User: The target is a DUF982 domain-containing protein from Mesorhizobium: MARHWFYSPVPVSCERAGMCYHVNNVERAAEELLKWTKRGPKWNYAVRICMACLADQMPTQEARKAFESAANEEGMFLTPS

The starting antibody Fv, numbered sequentially along each chain, is: VH: EVQLVQSGAEVKKPGSSVKVSCKASGGSFRLYLVSWVRQAPGQGLEWMGGIYPIFDITNYAQKFQGRVTITADESTSTAYMELSSLRSEDTAVYYCARRDLGSSSPYGASWGQGTLVTVSS VL: NFMLTQPHSVSESPGKTVTISCTRSSGNIGDYSVYWYQQRPGSAPTTVIYRNDQRPSGVPDRFSGSIDSSSNSASLTISGLKTEDEADYYCQSAGSDNIIYVFGGGTKLTVL

Predicted starting complex, target first:
């Protein structure tokens, strides 16, 4: 069960074009990060922040910020929504 | 309602190795840090290291670097701690622990029951 | 590396208030979450405070946590002491960008 809820979801596209779903928590964000392939600097930071948040060392909102940046880096973030 | 069940007590000779298991039931195994903590008789708690199963990332306390190996098997929801080159000073109860945030646990934490490892000549 | 220093023991009468300190030797206490654990004789530890001042479900509100940046310390305060509060108490915090964790030396609380 998810325990680290975002105040607002991060909209993310899926591999099927035109499909979108919302990432509402740190647990789901960690799962999504593992699916991505570019794994650039923002991805690495998001992994570290998600780990810290899941260990209760970092506020959930910091993981949301980091995940959003990683989604943008991966080309998955749906900013118009 | 996460439960951590550890393997049974062990008696080891100096210079050997021990591998303690920690099986999680209930809740998600892969998402949360699993720590290994030991407590020598009459002493305090000592953090040895931990693993983030979802990322397969381990971190060790400097004191144990080079002697401890922590692993996880997601398919069995089991974490392992192996301590090598055992000495009498390694006689302790070894705990696995998983942090919970506002969890269903009565006190918000999951700790295994502990595994006594006795190192005797 | 850093250390967390706790008093070795504290004692107080039932109904009174006790405060257990946890002083960080290097780095800022406020940069990393502090946990507090209770350990009764013969039992595994349990969490009584997480994220500096939060109580897990089931922990009485007479347990509270705080941070004092000026003394670089955390505190566990137990009001309305009960005999069942007699236990060892450990603080824990992190360092090295949340890579390592350290326990305080522990405090034996005696309720007289």
């Amino acid at each position: 069960m998810a325990r680290h809820w975002f105040y607002s979801p991060v909209p993310v596209s899926c591999e099927r074009a035109g499909m979108c779903y919302h990432v509402n928590n740190v647990e789901r964000a960690a799962e999504e990060l593992l699916k991505w392939t570019k794994r650039g600097p923002k991805w690495n930071y998001a992994v570290r922040i998600c780990m810290a948040c899941l260990a209760d060392q970092m506020p959930t909102q910091e993981a949301r910020k980091a995940f959003e940046s990683a989604a943008n880096e991966e080309g998955m973030f749906l900013t118009p929504s | 309602e996460v439960q951590l069940v550890q393997s049974g007590a062990e008696v080891k000779k100096p210079g050997s190795s021990v591998k303690v298991s920690c099986k999680a039931s209930g809740g998600s195994f892969r998402l949360y840090l699993v720590s290994w903590v030991r407590q020598a008789p009459g002493q305090g708690l000592e953090w040895m290291g931990g693993i983030y199963p979802i990322f397969d990332i381990t971190n060790y306390a400097q004191k144990f670097q080079g002697r401890v190996t922590i692993t996880a098997d997601e398919s069995t929801s089991t974490a392992y701690m192996e301590l090598s080159s055992l000495r009498s000073e390694d006689t302790a109860v070894y705990y696995c622990a998983r942090r919970d945030l506002g969890s269903s646990s009565p006190y918000g934490a999951s700790w295994g029951q502990g595994t006594l490892v006795t190192v005797s000549s | 590396n850093f250390m967390l220093t706790q008093p070795h023991s504290v004692s107080e009468s039932p109904g009174k208030t006790v405060t257990i300190s946890c002083t960080r030797s290097s780095g800022n206490i406020g940069d990393y979450s502090v946990y507090w654990y209770q350990q009764r004789p013969g039992s595994a530890p349990t969490t009584v405070i997480y994220r500096n001042d939060q109580r897990p479900s089931g922990v009485p509100d007479r347990f509270s946590g705080s941070i004092d940046s000026s003394s670089n310390s955390a505190s566990l305060t137990i009001s309305g002491l009960k005999t069942e509060d007699e236990a060892d108490y450990y603080c824990q915090s992190a360092g090295s960008d949340n890579i390592i964790y350290v326990f305080g030396g522990g405090t034996k609380l005696t309720v007289l």

Reply: All structures and outcomes here are computed predictions, plausible but untested by experiment.

User: Is VL glycine 95 to aspartate a predicted improvement or a regression in binding?

Reply: A regression, so the starting design remains the running best. Gly95 has no stable target contact, and with aspartate the complex cannot be modelled reliably, leaving the cause unclear.

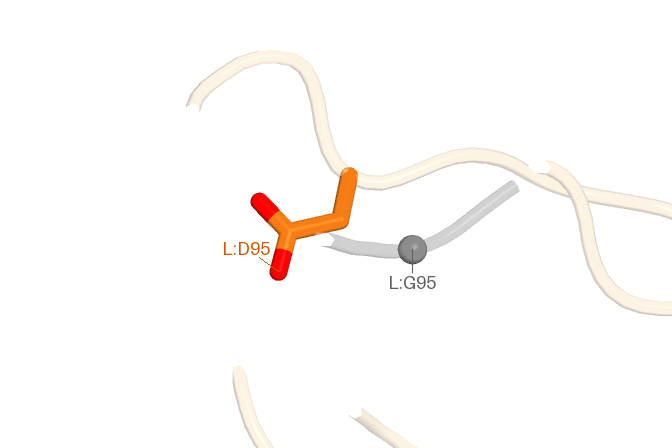
VL glycine 95 to aspartate, with no target residue nearby; close-ups show old side chains gray, new ones orange and target residues blue. Here and below, any dashes link polar atoms that lie close in one sampled model; the discussion ignores those that don't recur across predictions.

User: Is the VH leucine 31 to isoleucine variant predicted to bind worse?

Reply: No, about equally, so leucine stays. Isoleucine still meets target Glu27 and adds Leu54, but VH Arg30 loses its salt bridge to target Glu31, perhaps cancelling the gain.

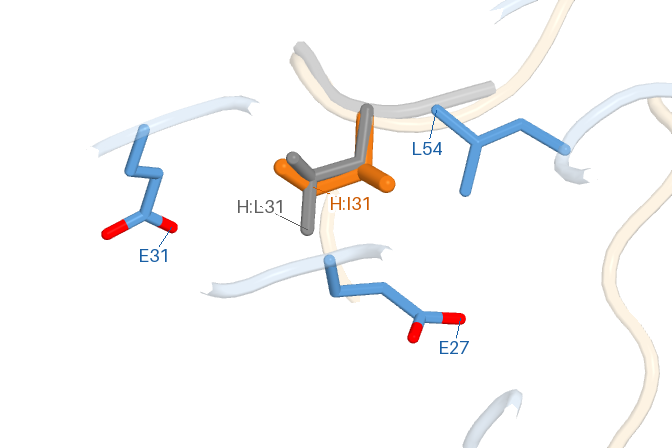
VH leucine 31 to isoleucine, with target Glu27, Glu31 and Leu54.

User: Would VH leucine 101 to tyrosine, plus VL glycine 95 to aspartate, loosen the grip?

Reply: No, the predicted grip tightens, and both mutations carry forward. Leucine only rests against target His4 and Asp56, whereas tyrosine hydrogen-bonds to both. VL Asp95 makes no lasting contact and hurts on its own, so tyrosine is the likelier contributor.

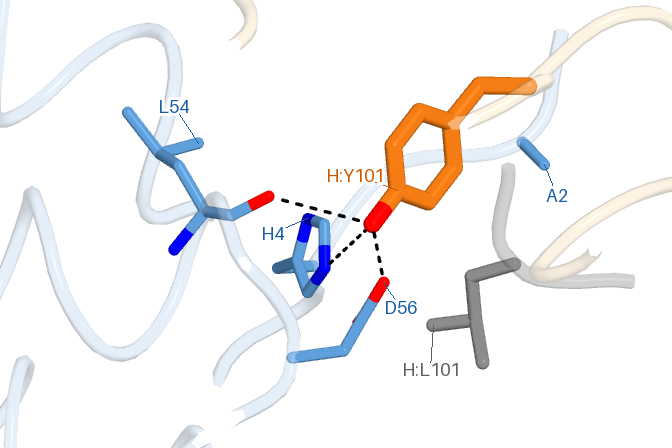
VH leucine 101 to tyrosine, old binder overlaid on the new pose, with target Ala2, His4, Leu54 and Asp56.

User: Does the VH tyrosine 101 to phenylalanine variant hold on more tightly?

Reply: Seemingly not; its modelled grip is similar, and tyrosine stays. Removing the hydroxyl costs both hydrogen bonds, but the ring lies against target Ala2, Arg3 and His4, which may compensate.

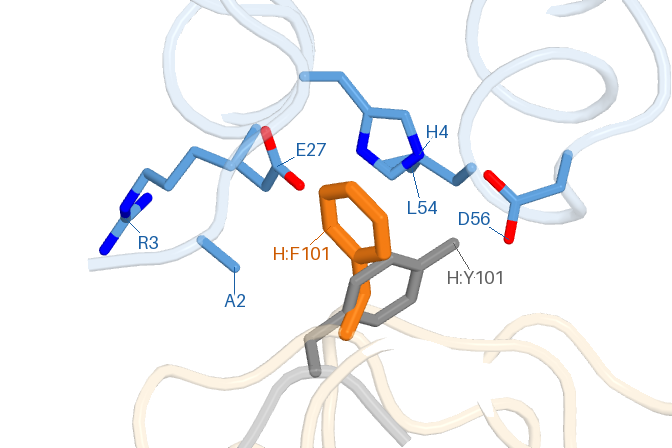
VH tyrosine 101 to phenylalanine, with target Ala2, Arg3, His4 and Asp56.

User: Is VH tyrosine 52 to phenylalanine, with VH tyrosine 101 to valine, an improvement or a regression?

Reply: Neither; predicted binding is on par, so both tyrosines remain. Phe52 keeps touching target Met51 and Ala55 but loses a hydrogen bond to the Met51 backbone. Val101 trades target His4 and Asp56 for Met1. New contacts may offset these losses: VL Ile99 reaches target Ala52, and VL Tyr101 hydrogen-bonds to the target's Ala55 backbone.

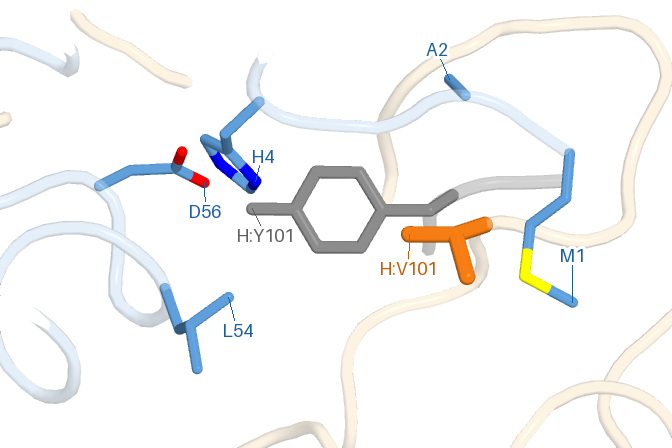
VH tyrosine 101 to valine, with target Met1, His4 and Asp56.

User: Is VH tyrosine 52 to histidine worse for binding?

Reply: No, it is predicted to be better, and joins the running best. The smaller ring stays against target Met51, giving up the backbone hydrogen bond and the Ala55 contact. VH Leu33 now meets target Ala55, so the neighbors may fit more snugly.

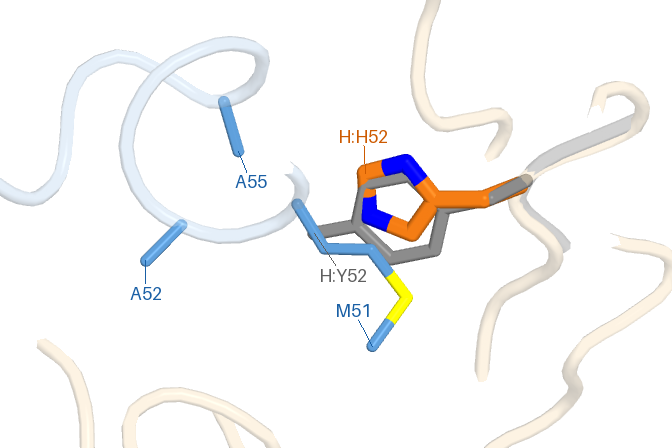
VH tyrosine 52 to histidine, with target Met51, Ala52 and Ala55.

User: Would a variant with VH leucine 31 to threonine and VH phenylalanine 55 to leucine lose grip?

Reply: Yes, its predicted grip loosens sharply, and the pair is dropped. In the running best, Leu31 touches target Glu27, and Phe55 covers the target's hydrophobic Ala30, Leu34, Val47 and Met51. Smaller side chains may cover these poorly, but the variant has no reliable placement to inspect.

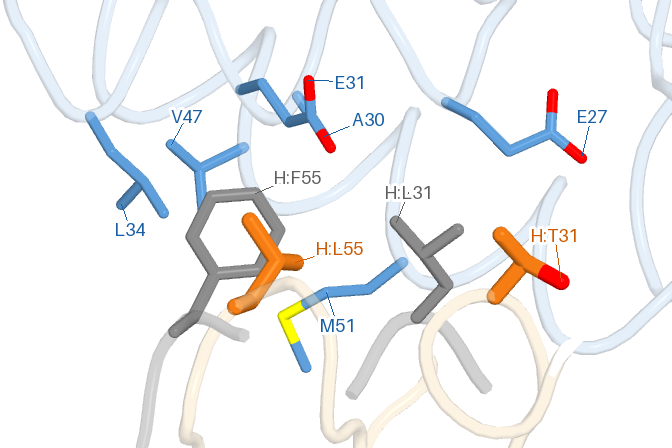
VH leucine 31 to threonine and phenylalanine 55 to leucine, with target Glu27, Ala30, Leu34, Val47 and Met51.

User: Does VL isoleucine 99 to leucine give a tighter hold?

Reply: Seemingly yes, by prediction, and it is kept. Isoleucine has no consistent contact, while leucine settles against target Arg48 and Met51. Branching farther from the backbone probably helps it reach this helix.

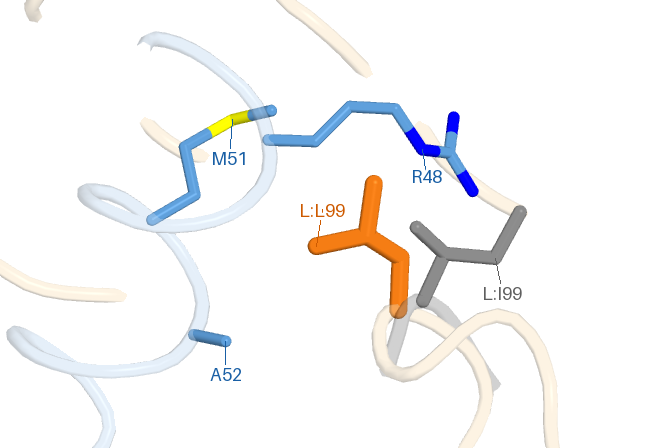
VL isoleucine 99 to leucine, with target Arg48, Met51 and Ala52.

User: Is VH arginine 30 to tyrosine an improvement or a regression?

Reply: Neither; computed binding is level, so arginine stays. Arg30 now only grazes target Leu34. Tyrosine leans on target Glu31 and hydrogen-bonds to it, but VL Asn98 leaves target Ala52, possibly evening things out.

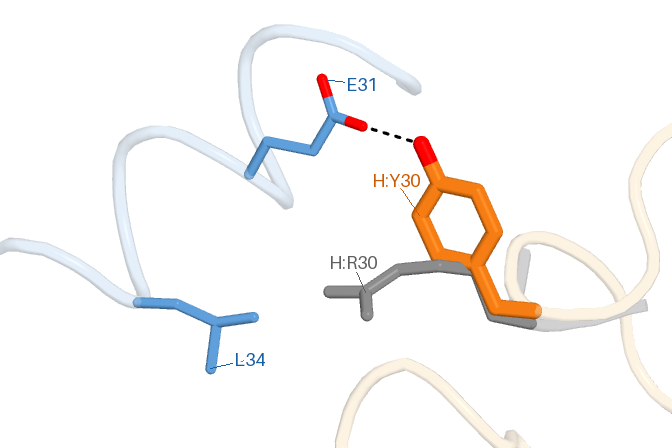
VH arginine 30 to tyrosine, with target Glu31 and Leu34.

User: Is VH arginine 99 to tyrosine, with VL leucine 99 to tryptophan, worse than the running best?

Reply: Yes, predicted binding is far worse, and neither is kept. Tyrosine touches target Ala55 but loses arginine's hydrogen bond to its backbone, while tryptophan retains target Arg48 and Met51. VL Tyr35 gains a hydrogen bond to target Asp56, and VL Asn98 loses target Ala52. Either lost charge or added bulk could be responsible.

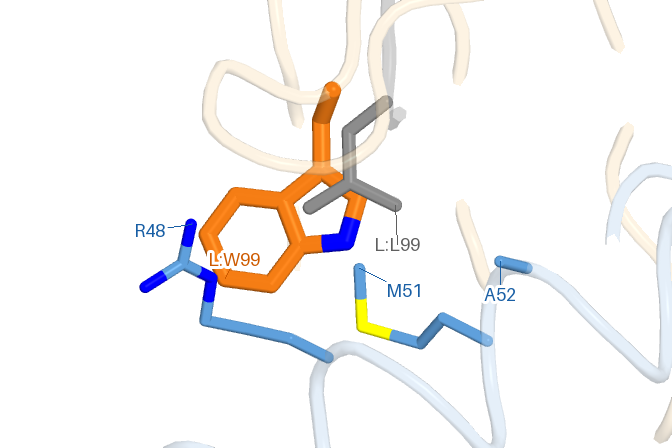
VL leucine 99 to tryptophan, with target Arg48, Met51 and Ala52.

User: Would VH glycine 108 to threonine, plus VL alanine 94 to glycine, weaken the grip?

Reply: No, it is expected to tighten, making this the running best. Position 108 has no stable target contact either way, and Gly94 only brushes target Gln57, where alanine sat against it. Elsewhere, VH Arg99 gains a salt bridge to target Asp56, and VL Leu99 and VL Tyr101 pick up target Ala52 and Ala55. VL Ser33 and Asn98 lose their packing against target Gln57 and Ala52. The benefit looks indirect and cannot be assigned to either mutation.

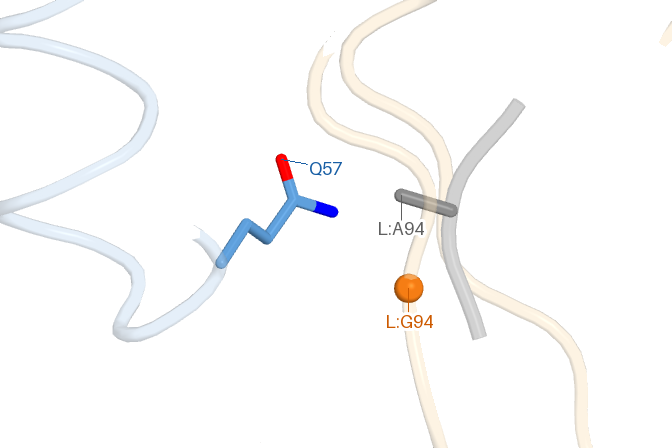
VL alanine 94 to glycine, with target Gln57.

User: Does a variant with VH proline 106 to aspartate and VH tyrosine 107 to glycine hold more tightly?

Reply: Seemingly not; its modelled grip loosens, so both are discarded. Proline's contact with target Ala2 disappears, and position 107 has no persistent contact before or after. Losing proline and adding glycine may also make CDR-H3 too flexible.

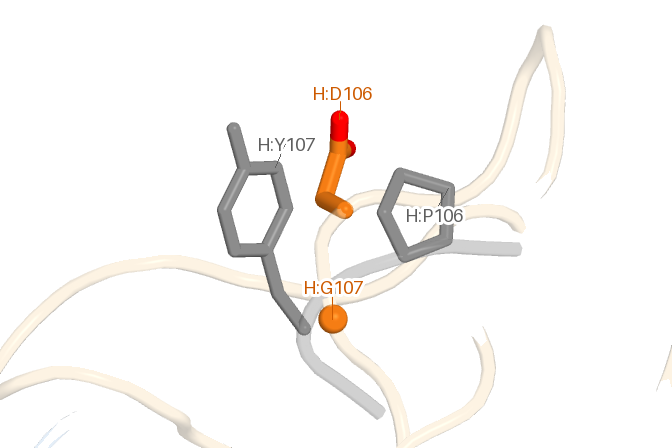
VH proline 106 to aspartate and tyrosine 107 to glycine, old binder overlaid on the new pose, with no target residue nearby.

User: Is VH tyrosine 101 to threonine an improvement or a regression?

Reply: A predicted regression, so tyrosine stays. Its ring lies against target Ala2, His4 and Asp56, with a hydrogen bond to Asp56, whereas threonine merely skims Met1 and Ala2. VH Arg99 gains a salt bridge to target Glu27 and VH Tyr107 reaches target His4, apparently without making up the loss.

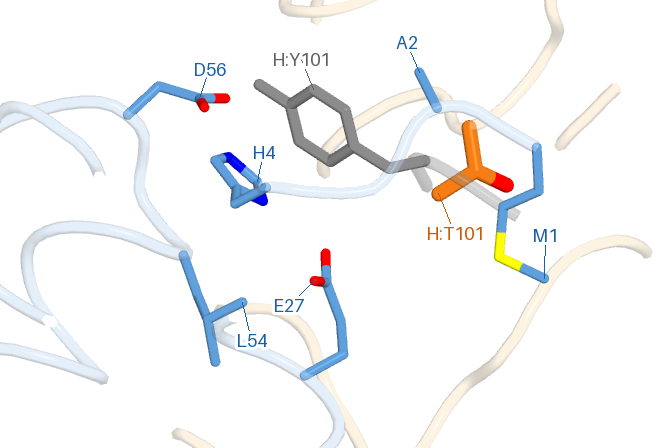
VH tyrosine 101 to threonine, with target Met1, Ala2, His4 and Asp56.

User: Is VH leucine 31 to isoleucine, with VH tyrosine 101 to leucine, worse for binding?

Reply: Yes, far worse in the prediction, and the running best stands. Ile31 moves from target Glu27 to Ala30 and Met51, and Leu101 exchanges tyrosine's contacts for target Leu54. VH Pro106 loses target Ala2 while VH Tyr107 gains His4. This suggests a shifted binder, though neither mutation is isolated here.

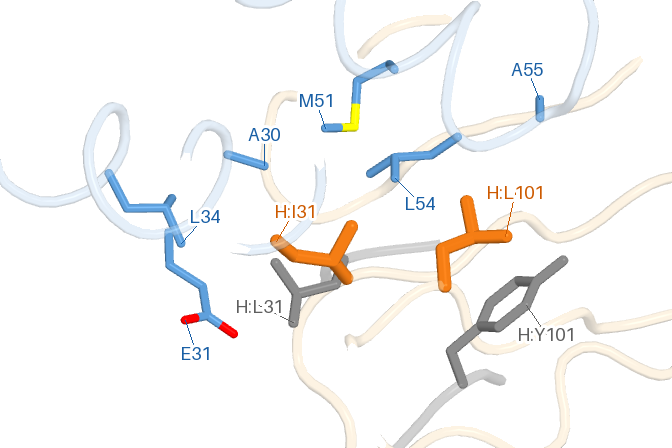
VH leucine 31 to isoleucine and tyrosine 101 to leucine, old binder overlaid on the new pose, with target Ala30, Met51 and Leu54.

User: Would VH phenylalanine 55 to leucine alone loosen the grip?

Reply: Yes, the predicted loss is large, so phenylalanine stays. Leucine retains target Leu34 but not Ala30, Val47 or Met51, suggesting this patch needs the broad ring. VH Ile54 slips from target Ala30 and Glu31 to Met51, and VL Ser33 loses its hydrogen bond to the target's Asp56 backbone. New CDR-H3 contacts do not rescue it.

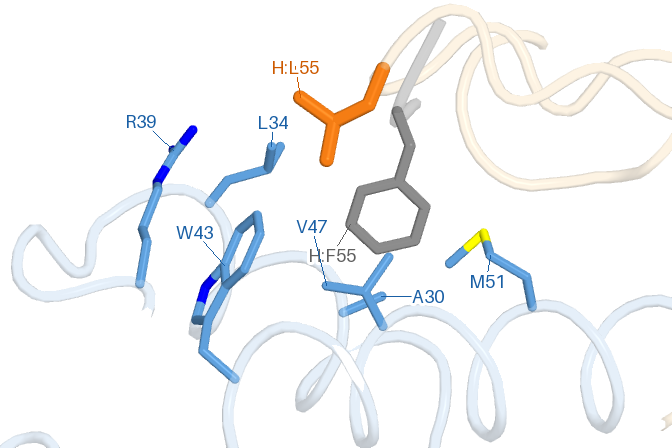
VH phenylalanine 55 to leucine, with target Ala30, Leu34, Val47 and Met51.

User: Which design is best overall?

Reply: The one carrying VH His52, Tyr101 and Thr108 with VL Gly94, Asp95 and Leu99. It has a confidently modelled interface and is predicted to bind far better than the start: VH: EVQLVQSGAEVKKPGSSVKVSCKASGGSFRLYLVSWVRQAPGQGLEWMGGIHPIFDITNYAQKFQGRVTITADESTSTAYMELSSLRSEDTAVYYCARRDYGSSSPYTASWGQGTLVTVSS VL: NFMLTQPHSVSESPGKTVTISCTRSSGNIGDYSVYWYQQRPGSAPTTVIYRNDQRPSGVPDRFSGSIDSSSNSASLTISGLKTEDEADYYCQSGDSDNLIYVFGGGTKLTVL

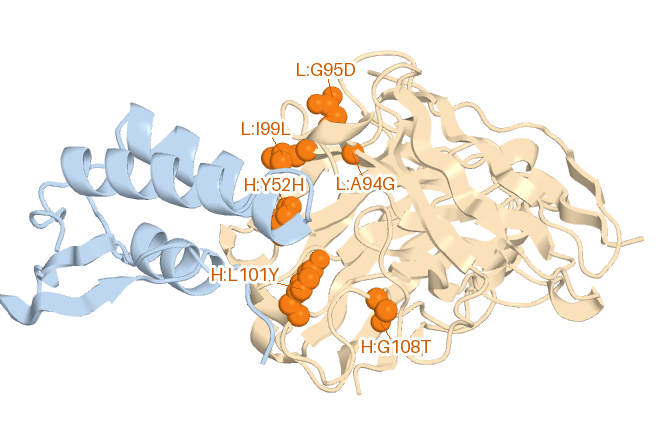
The final complex, target pale blue and binder pale orange, with mutated side chains as orange spheres.

User: What does this target want from a binder?

Reply: The predictions favor hydrophobic cover for its helices: VH Ile54 and the aromatic VH Phe55 over target Ala30 and Leu34, and VL Leu99 against target Arg48, Met51 and Ala52. Beside target Met51, histidine is favored over tyrosine at VH 52.

They also favor surrounding target Asp56 with positive charges, from VH Arg99 and VL Arg51, and hydrogen-bond donors, from VH Tyr101, VL Ser33 and VL Tyr35. An aromatic ring is the best-supported choice at VH 101, although valine keeps pace in one paired variant.

They argue against leucine at VH 55, threonine at VH 101, and the paired replacements tried at VH 31 and 101, VH 106 and 107, and VH 99 and VL 99.